Side-chain changes in a minibinder against a Sulfitobacter acetyltransferase

The target was an acetyltransferase from Sulfitobacter sp. SK012, possibly a single domain of it. The site comprised a short strand and nearby loops and helices, faced by a 66-residue binder. All structures and outcomes here were computed, and no affinity was measured.

Target sequence: MTGFCVNTDKQIILFGVKSPLAVDYQETIERAGLKLTTAISVGSTVRLLNREKLKPLAECKNGIRPGRFIACAFVPSNRRKLSQIARENRYVEYPGLIDPTAVVSRSSRIGVGTYLNAGVVLGGQSIISEHVFINRASSVGHHYSGYFNS

Starting binder: MRYKVLMVITEFKDGKDIVTALLEDEDGNKGPATVELSEDVEGYEDMFKSITPEQAKEALKKSKKQ

Modelled complex:
């Protein structure tokens, strides 16, 4: 029995599943102990590994799904467009989604719709805007997937 | 030169899609590159298209700039 009240405090909707980041969002939601109630697809492309909660937008209009939404996209303007679509369908945005492994100073301020992936470290007095994405910290080791020649 | 990407931040600022990437070269020099995301970037794996070789060199050269 978790609870105290207001079931929506722990319930989250993943809005948009086209981005490869959908897996990262889902993993953070699970690590954070939040209940993913619905993952909403807006287009035909779905990158989510566990599709148990997947529903097309057409089945999710008028706010009928429980929870607050987090818009899932790497490109910020796409994230903002997804957020607008969700609000037009009467959903309320989740506060910033912060992976439990991130270290965030208590003096930091995080805007709504922002996602801090695993291992992110924010120093004191940081102010992060709305709908920002901060990728997980690079893996230390021998993998260098980001190498580019000049 | 070669570099890896340690951290990526994407945000919408002043009407533009902005990426900030922390780069590290083979000698361990680190520096940020802040650029507009290229058209057609959809995810992390292809964001490197937004950073030109000149921008990467500049970011890694000025690790001492405050």
């Amino acid at each position: 029995m978790t609870g105290f009240c207001v079931n929506t405090d722990k319930q989250i909707i993943l809005f948009g599943v086209k981005s490869p980041l959908a897996v990262d969002y889902q993993e953070t939601i699970e690590r954070a102990g939040l209940k993913l109630t619905t993952a909403i697809s807006v287009g035909s492309t779905v990158r989510l590994l566990n599709r148990e909660k997947l529903k097309p937008l057409a089945e999710c209009k008028n706010g009928i799904r429980p929870g607050r939404f987090i818009a899932c996209a790497f490109v910020p303007s796409n994230r903002r467009k997804l957020s607008q679509i969700a609000r037009e369908n009467r959903y309320v945005e989740y506060p910033g989604l912060i992976d439990p492994t991130a270290v965030v100073s208590r003096s930091s301020r995080i805007g709504v719709g922002t996602y801090l992936n695993a291992g992110v470290v924010l120093g004191g007095q940081s102010i992060i805007s709305e709908h920002v994405f901060i990728n997980r910290a690079s893996s230390v080791g021998h993998h260098y997937s980001g190498y580019f020649n000049s | 030169m070669r570099y890896k990407v340690l951290m990526v931040i994407t945000e919408f600022k002043d009407g533009k899609d902005i990426v900030t990437a922390l780069l590290e070269d083979e000698d361990g020099n680190k520096g940020p590159a802040t650029v507009e995301l290229s058209e057609d970037v959809e995810g992390y794996e292809d964001m490197f298209k937004s950073i030109t070789p000149e921008q990467a060199k500049e970011a890694l050269k000025k690790s001492k700039k405050q």

In the starting model, the binder's first strand made backbone hydrogen bonds with target F133, N135 and S138, and several binder side chains gathered around target F74. Each variant was built on, and compared with, the best design so far, called the parent sequence. All changes were in the binder.

V8S/Y44V altered two residues that lay against target F74, with Y44 also touching target N135. With these changes, predicted binding came out stronger, and the variant became the parent sequence. S8 kept the backbone bond to target N135 and added a hydrogen bond to target S138, while V44 retained contact with N135. Smaller side chains may have let the strand settle better, though neither change was tested alone.

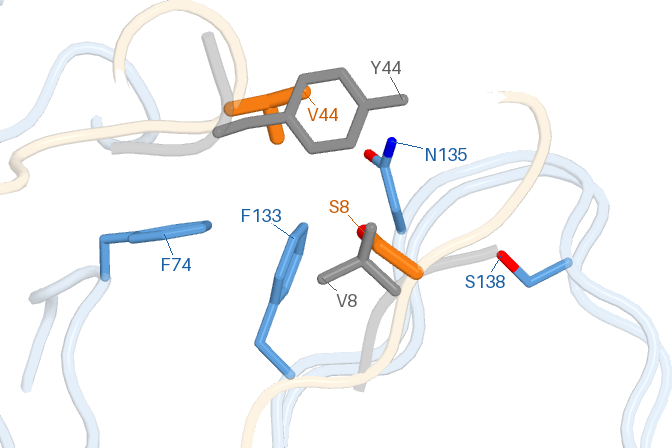
V8S/Y44V beside target F74, F133, N135 and S138, with old side chains gray, new ones orange and target residues blue. The close-ups each come from a single predicted structure, whose polar contacts are dashed; the text counts only contacts that most of the models share.

In I9E/D17I/E42R, I9 had rested on target I134, V140 and F148. D17 had lain along target V75, P76 and S77, hydrogen bonding to S77, and E42 had formed salt bridges with target K18 and R47. The changes rendered the binder far less sticky in the prediction, and no reliable complex emerged. A charge on a hydrophobic patch and the loss of the aspartate's hydrogen bonds were both plausible causes.

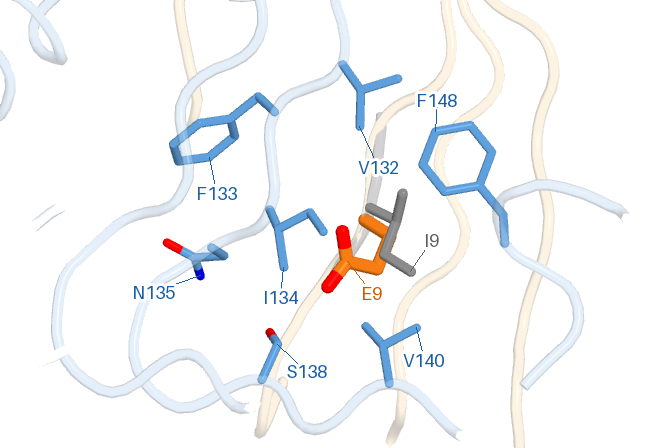
I9E laid onto the parent's pose, near target I134, V140 and F148.

I9L/T10M/E42M replaced I9, E42 and T10, whose side chain had touched target F74 and P76. Swapping these in left a much weaker predicted binder. L9 held only I134 of the target's hydrophobic patch, M42 lost the salt bridges, and M10 kept the threonine's contacts. Poorer packing at position 9 or excess bulk at position 10 may have contributed.

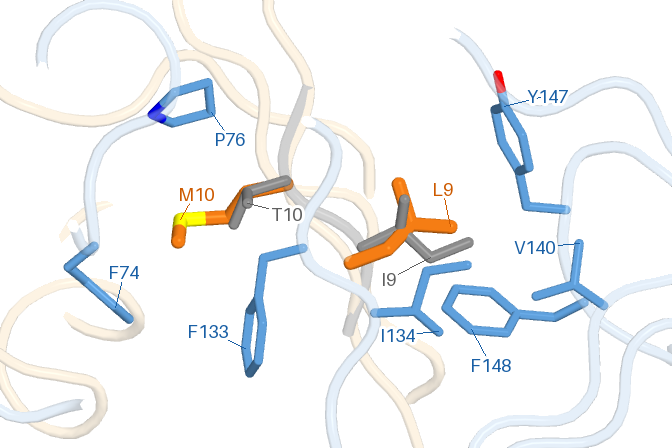
T10M and I9L among target F74, P76, I134 and F148.

M7S/T10M/F12Y/D17T changed M7, which lay on target S138 and S139, and F12, which lay on target R80, along with T10 and D17. This variant was expected to bind far more loosely than the parent sequence. M10 and Y12 touched more of the target, but S7 lost target S139, and T17 made no hydrogen bonds to target S77. The added contact apparently could not make up for those losses.

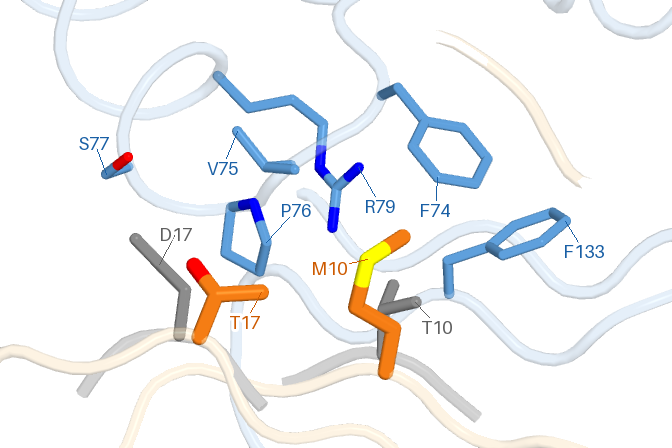
T10M and D17T near target F74, V75, P76 and S77.

In E11G/E42K/G43E/V44I, E11 had touched target Y147, E42 had paired with target K18 and R47, G43 had only grazed the surface, and V44 had touched target N135. In the computational screen, the set was predicted to weaken binding greatly. G11 made little contact, and K42 sat near the like-charged target K18, although E43 reached target P20 and I44 met target F74 and F133. Glycine may have loosened the strand, and charge repulsion may have added to the cost.

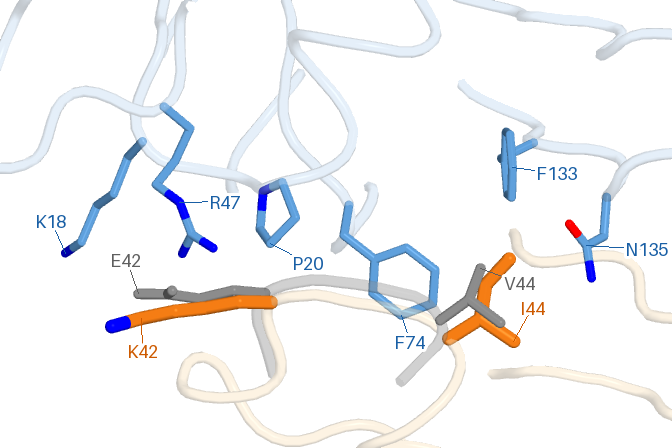
E42K and V44I with target K18, R47, F74 and F133.

I9L/V44F/M47S altered I9 on the hydrophobic patch, V44 beside target N135, and M47 on target F74. With these changes, modelled binding came out weaker. L9 touched target V132, I134 and F148 but not V140, while F44 and S47 only brushed target F74. Thinner packing by the binder's helix was a possible reason.

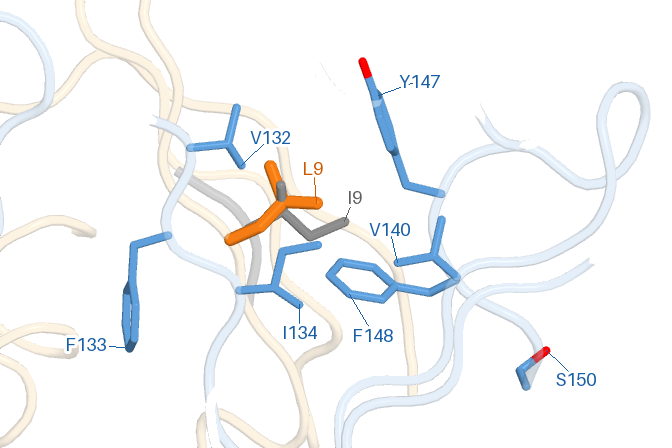
I9L among target V132, I134, V140 and F148.

S8N/K13E changed S8, which bonded to target N135 and S138, and K13, which had no lasting target contact. The pair made the binder much less sticky in the model. N8 kept the backbone bond and leaned on target N135 but lost the bond to S138, and E13 stayed clear of the target. This suggested limited room at position 8, although an effect of the charge reversal could not be excluded.

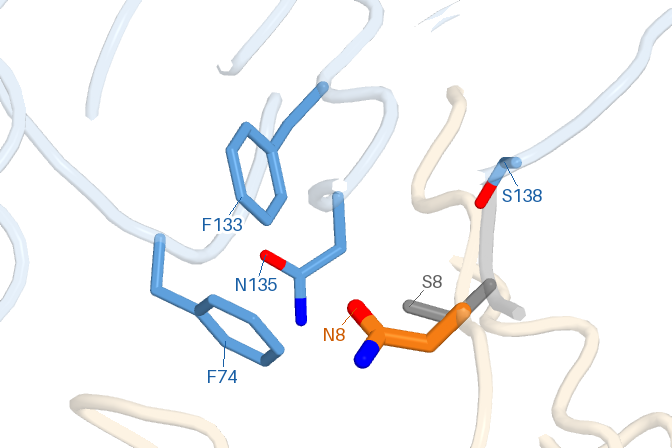
S8N beside target N135 and S138.

In L6K/E39D, L6 had scarcely reached target R136, and E39 had made a backbone hydrogen bond with target N78. Swapping in the pair left a binder predicted to be about as good, and the parent sequence was retained. K6 made no steady contact and D39 preserved the bond, so little at the interface had changed.

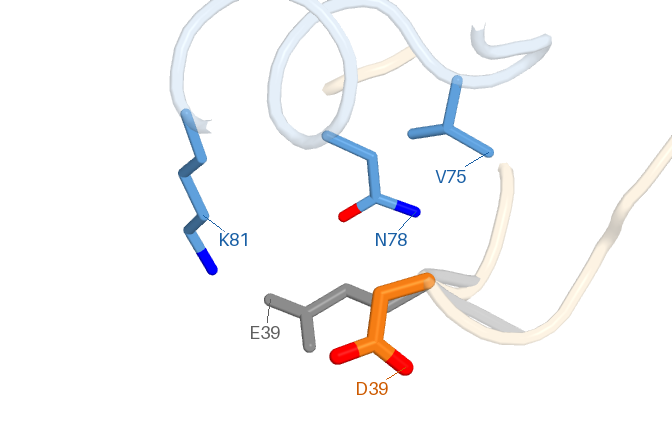
E39D near target V75, N78 and K81.

M7Q/D17Y replaced M7, on target S138 and S139, and D17, at target S77. The variant was predicted to bind far more loosely, and the model found no dependable placement for it. Tyrosine may have been too bulky for the aspartate's niche, though the share of M7Q was unknown.

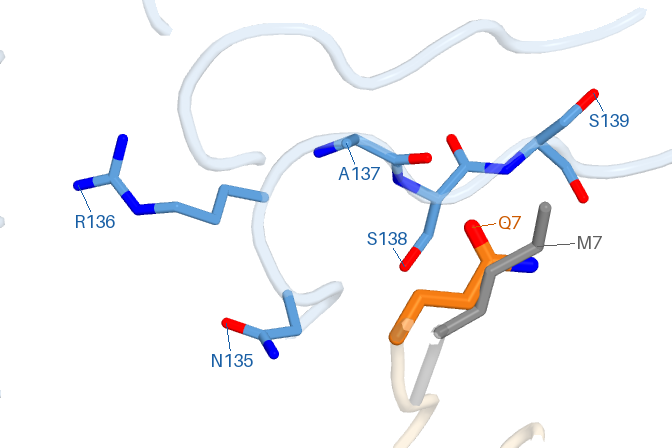
M7Q laid onto the parent's pose, near target S138 and S139.

E11R/F12Y/E42R altered the residues touching target Y147, R80 and the K18/R47 pair, respectively. The screen predicted essentially unchanged binding, and the parent sequence stood. R11 touched target Y144 instead, and Y12 stayed on R80. R42 lost the salt bridges but kept a backbone hydrogen bond with target S19. Those bridges thus appeared dispensable in this setting, which pointed to I9E or D17I in the earlier variant containing E42R.

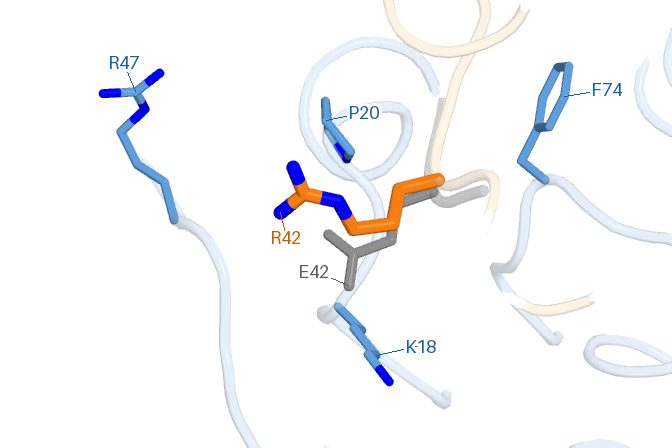
E42R near target K18, P20, R47 and F74.

In D17Q/E39L/M47Y, the old residues had bonded to target S77, bonded to target N78 and rested on target F74, respectively. With these changes, computed binding came out far weaker, without a credible bound arrangement. Every variant replacing D17 had fared very poorly, which suggested that even polar glutamine could not stand in for the short carboxylate, although other changes always came along.

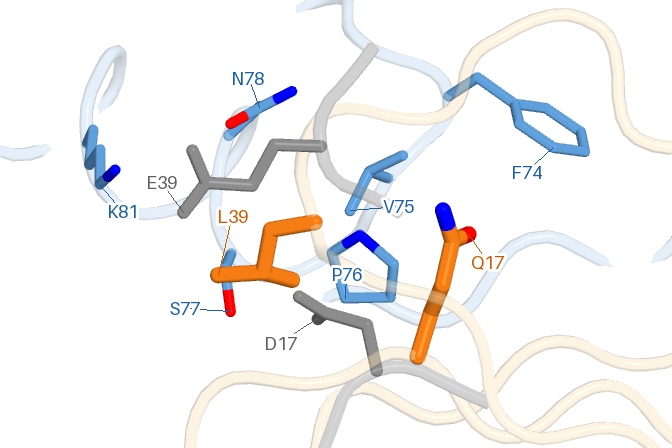
D17Q and E39L laid onto the parent's pose, near target P76, S77 and N78.

I9D/E42Q changed I9, on target I134, V140 and F148, and E42, the partner of target K18 and R47. The pair rendered the binder far less sticky in the prediction, and its position on the target could not be established. Since losing the salt bridges had been tolerated once, a carboxylate pressed against hydrophobic side chains was the likelier cause.

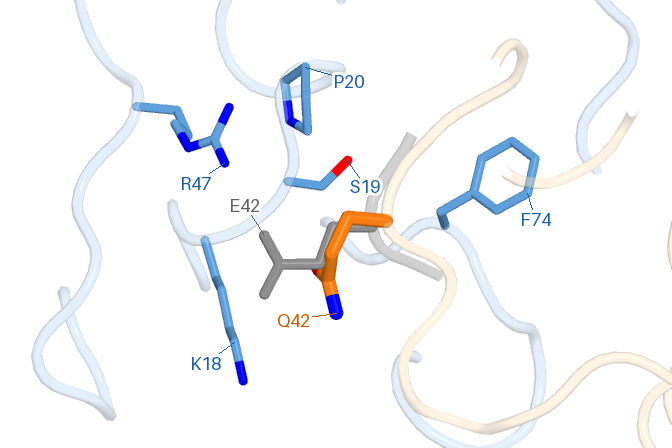
E42Q near target K18, S19 and R47.

T10S/V41I/D46E altered T10, on target F74 and P76, V41, also on F74, and D46, which had no steady target contact. Swapping these in gave a stronger predicted binder, which became the parent sequence. S10 kept target P76 and its backbone bond to target F133 but came off F74. I41 stayed on that ring and binder V44 now joined it, while E46 remained out of contact. A smaller residue on the strand and a larger one in the loop may have fitted better around the ring.

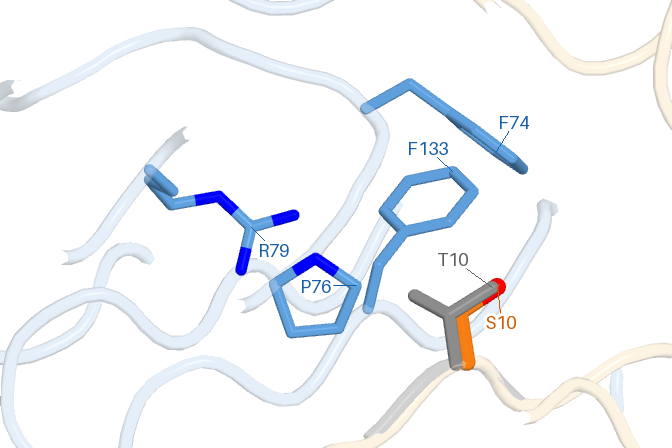
T10S near target F74, P76, R79 and F133.

In S8T/S38I, S8 had bonded to target N135 and S138, and S38 had just grazed target V75. This variant was expected to be a much looser binder. T8 lost the bond to S138, I38 made no steady contact, and the binder shifted, parting L37 from target F74 and E39 from target N78 and K81. Like the results with valine and asparagine, this suggested that position 8 had little room for anything larger than serine.

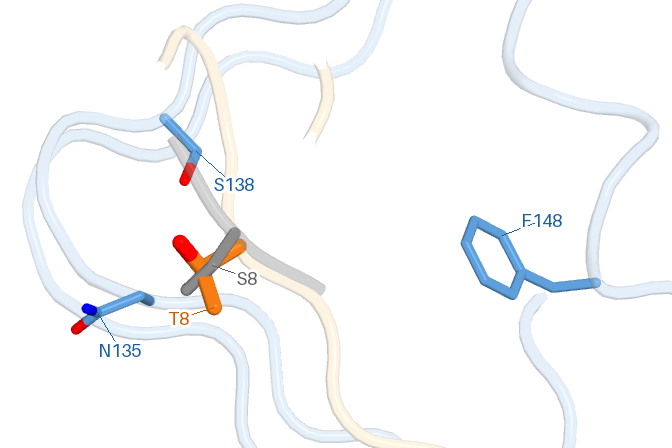
S8T beside target N135, S138 and F148.

L37F/F48Y changed L37, on target F74, and F48, which lightly touched target N135. In the screen, the pair was predicted to weaken binding severely. Yet F37 touched target P76 as well as F74, and Y48 gained a hydrogen bond to N135. The contacts did not explain the result.

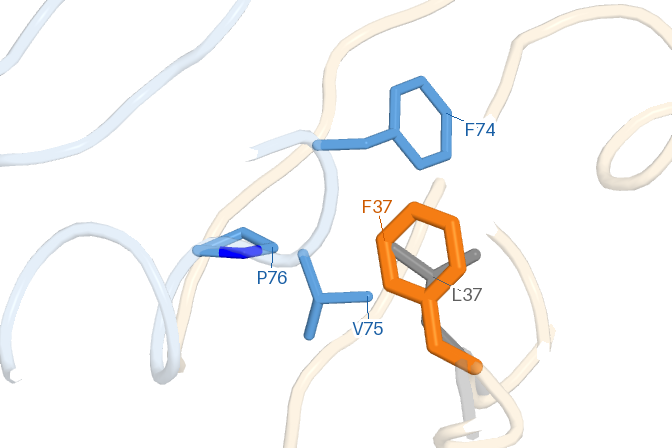
L37F beside target F74, V75 and P76.

In I9R/E39K, I9 had contacted target I134, V140, Y144 and F148, and E39 had bonded to target N78 and formed a salt bridge with target K81. With these changes, predicted binding came out weaker. R9 touched only target V132 and I134. K39 kept the N78 bond and added one to target S77, but sat near the like-charged K81. The binder shifted, and M7 and S8 lost hold of target S138. Both positive charges probably suited their surroundings poorly.

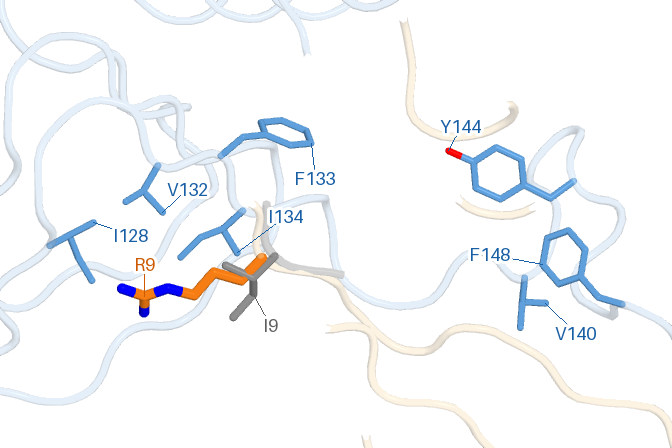
I9R among target V132, I134, V140, Y144 and F148.

M7A/I9V/F12E/E39D altered M7, on target S138, S139 and F148, I9, on the hydrophobic patch, F12, now only skimming target P76, S77 and R80, and E39, at target N78 and K81. The set made the binder stickier in the model and became the parent sequence. E12 formed a salt bridge with R80, A7 kept S138 and F148, and V9 lay on target I134 and Y147. Binder E11 also hydrogen bonded to Y147, while D39 kept the N78 bond without the K81 bridge. The new charge pair and a more compact strand face may both have helped, but neither was isolated.

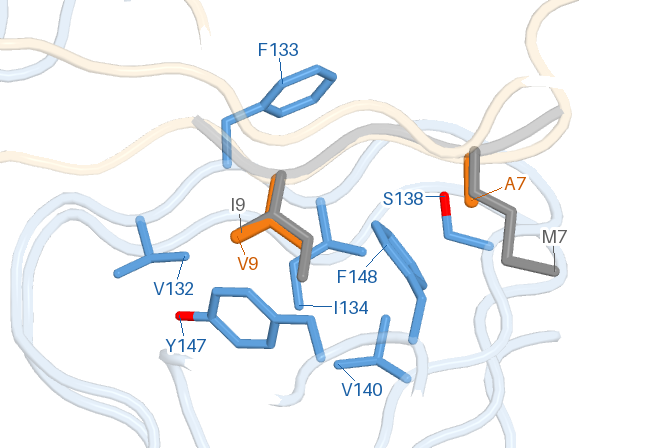
I9V and M7A among target I134, S138, Y147 and F148.

In L6F/E11T/L37G/F48Y, L6 had been in slight contact with target A137 and S138, E11 had bonded to target Y147, L37 had rested on target F74, and F48 had brushed target N135. Swapping in the set left a weaker predicted binder, and the parent sequence was kept. F6 gained a backbone bond with target S139, and Y48 still hardly met N135. T11 traded Y147 for target V132, G37 left F74, and binder A7, V9 and T20 lost contacts with target Y147 or F148. Reduced packing on these aromatic rings probably outweighed the gains.

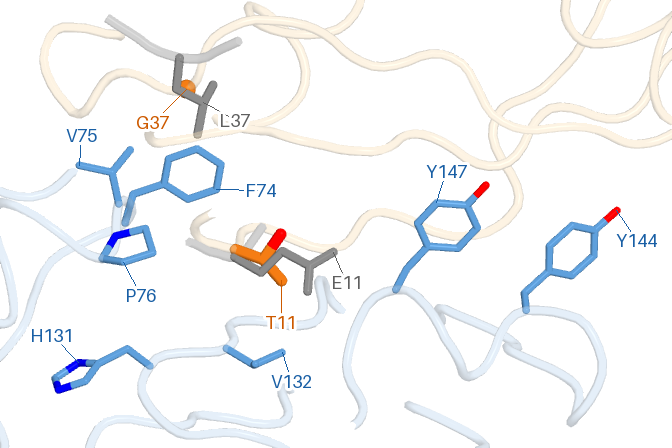
E11T and L37G with target F74, V75, V132 and Y147.

The best design overall combined V8S/Y44V, T10S/V41I/D46E and M7A/I9V/F12E/E39D. It was predicted to bind far better than the starting binder, with a confidently modelled interface.

Final binder: MRYKVLASVSEEKDGKDIVTALLEDEDGNKGPATVELSDDIEGVEEMFKSITPEQAKEALKKSKKQ

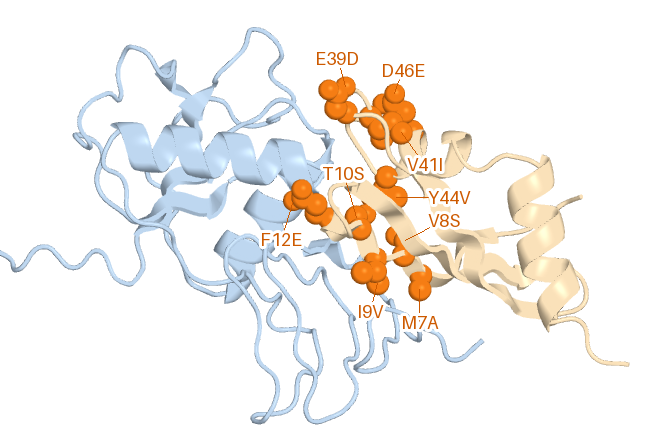
The final complex, with the target pale blue, the binder pale orange, and side chains that differ from the start as orange spheres.

Taken together, the predictions favored a binder strand with compact side chains, joined to target F133 and N135 by backbone bonds from positions 10 and 8. Serine suited both positions, alanine suited position 7, and position 9 favored a beta-branched hydrophobic residue, valine or isoleucine, against target I134. Aspartate at position 17 appeared to anchor the binder at target S77. Target F74 was best served by the aliphatic side chains of L37, I41, V44 and M47, and target F148 by A7, T20 and L22. Acidic residues at positions 11, 12 and 42 complemented target Y147, R80 and K18/R47, although one variant lacking all three was predicted to bind about as well as its parent.

The predictions disfavored charge or leucine at position 9, larger residues at 8 and 10, any tested replacement of D17, and lysine at 39 or 42 beside the target's own lysines. Variants with aromatic residues at 37, 44 or 47, or glycine at 11 or 37, also fared worse. Because changes always came in groups, these preferences remained inferences, best supported where a pattern recurred across variants.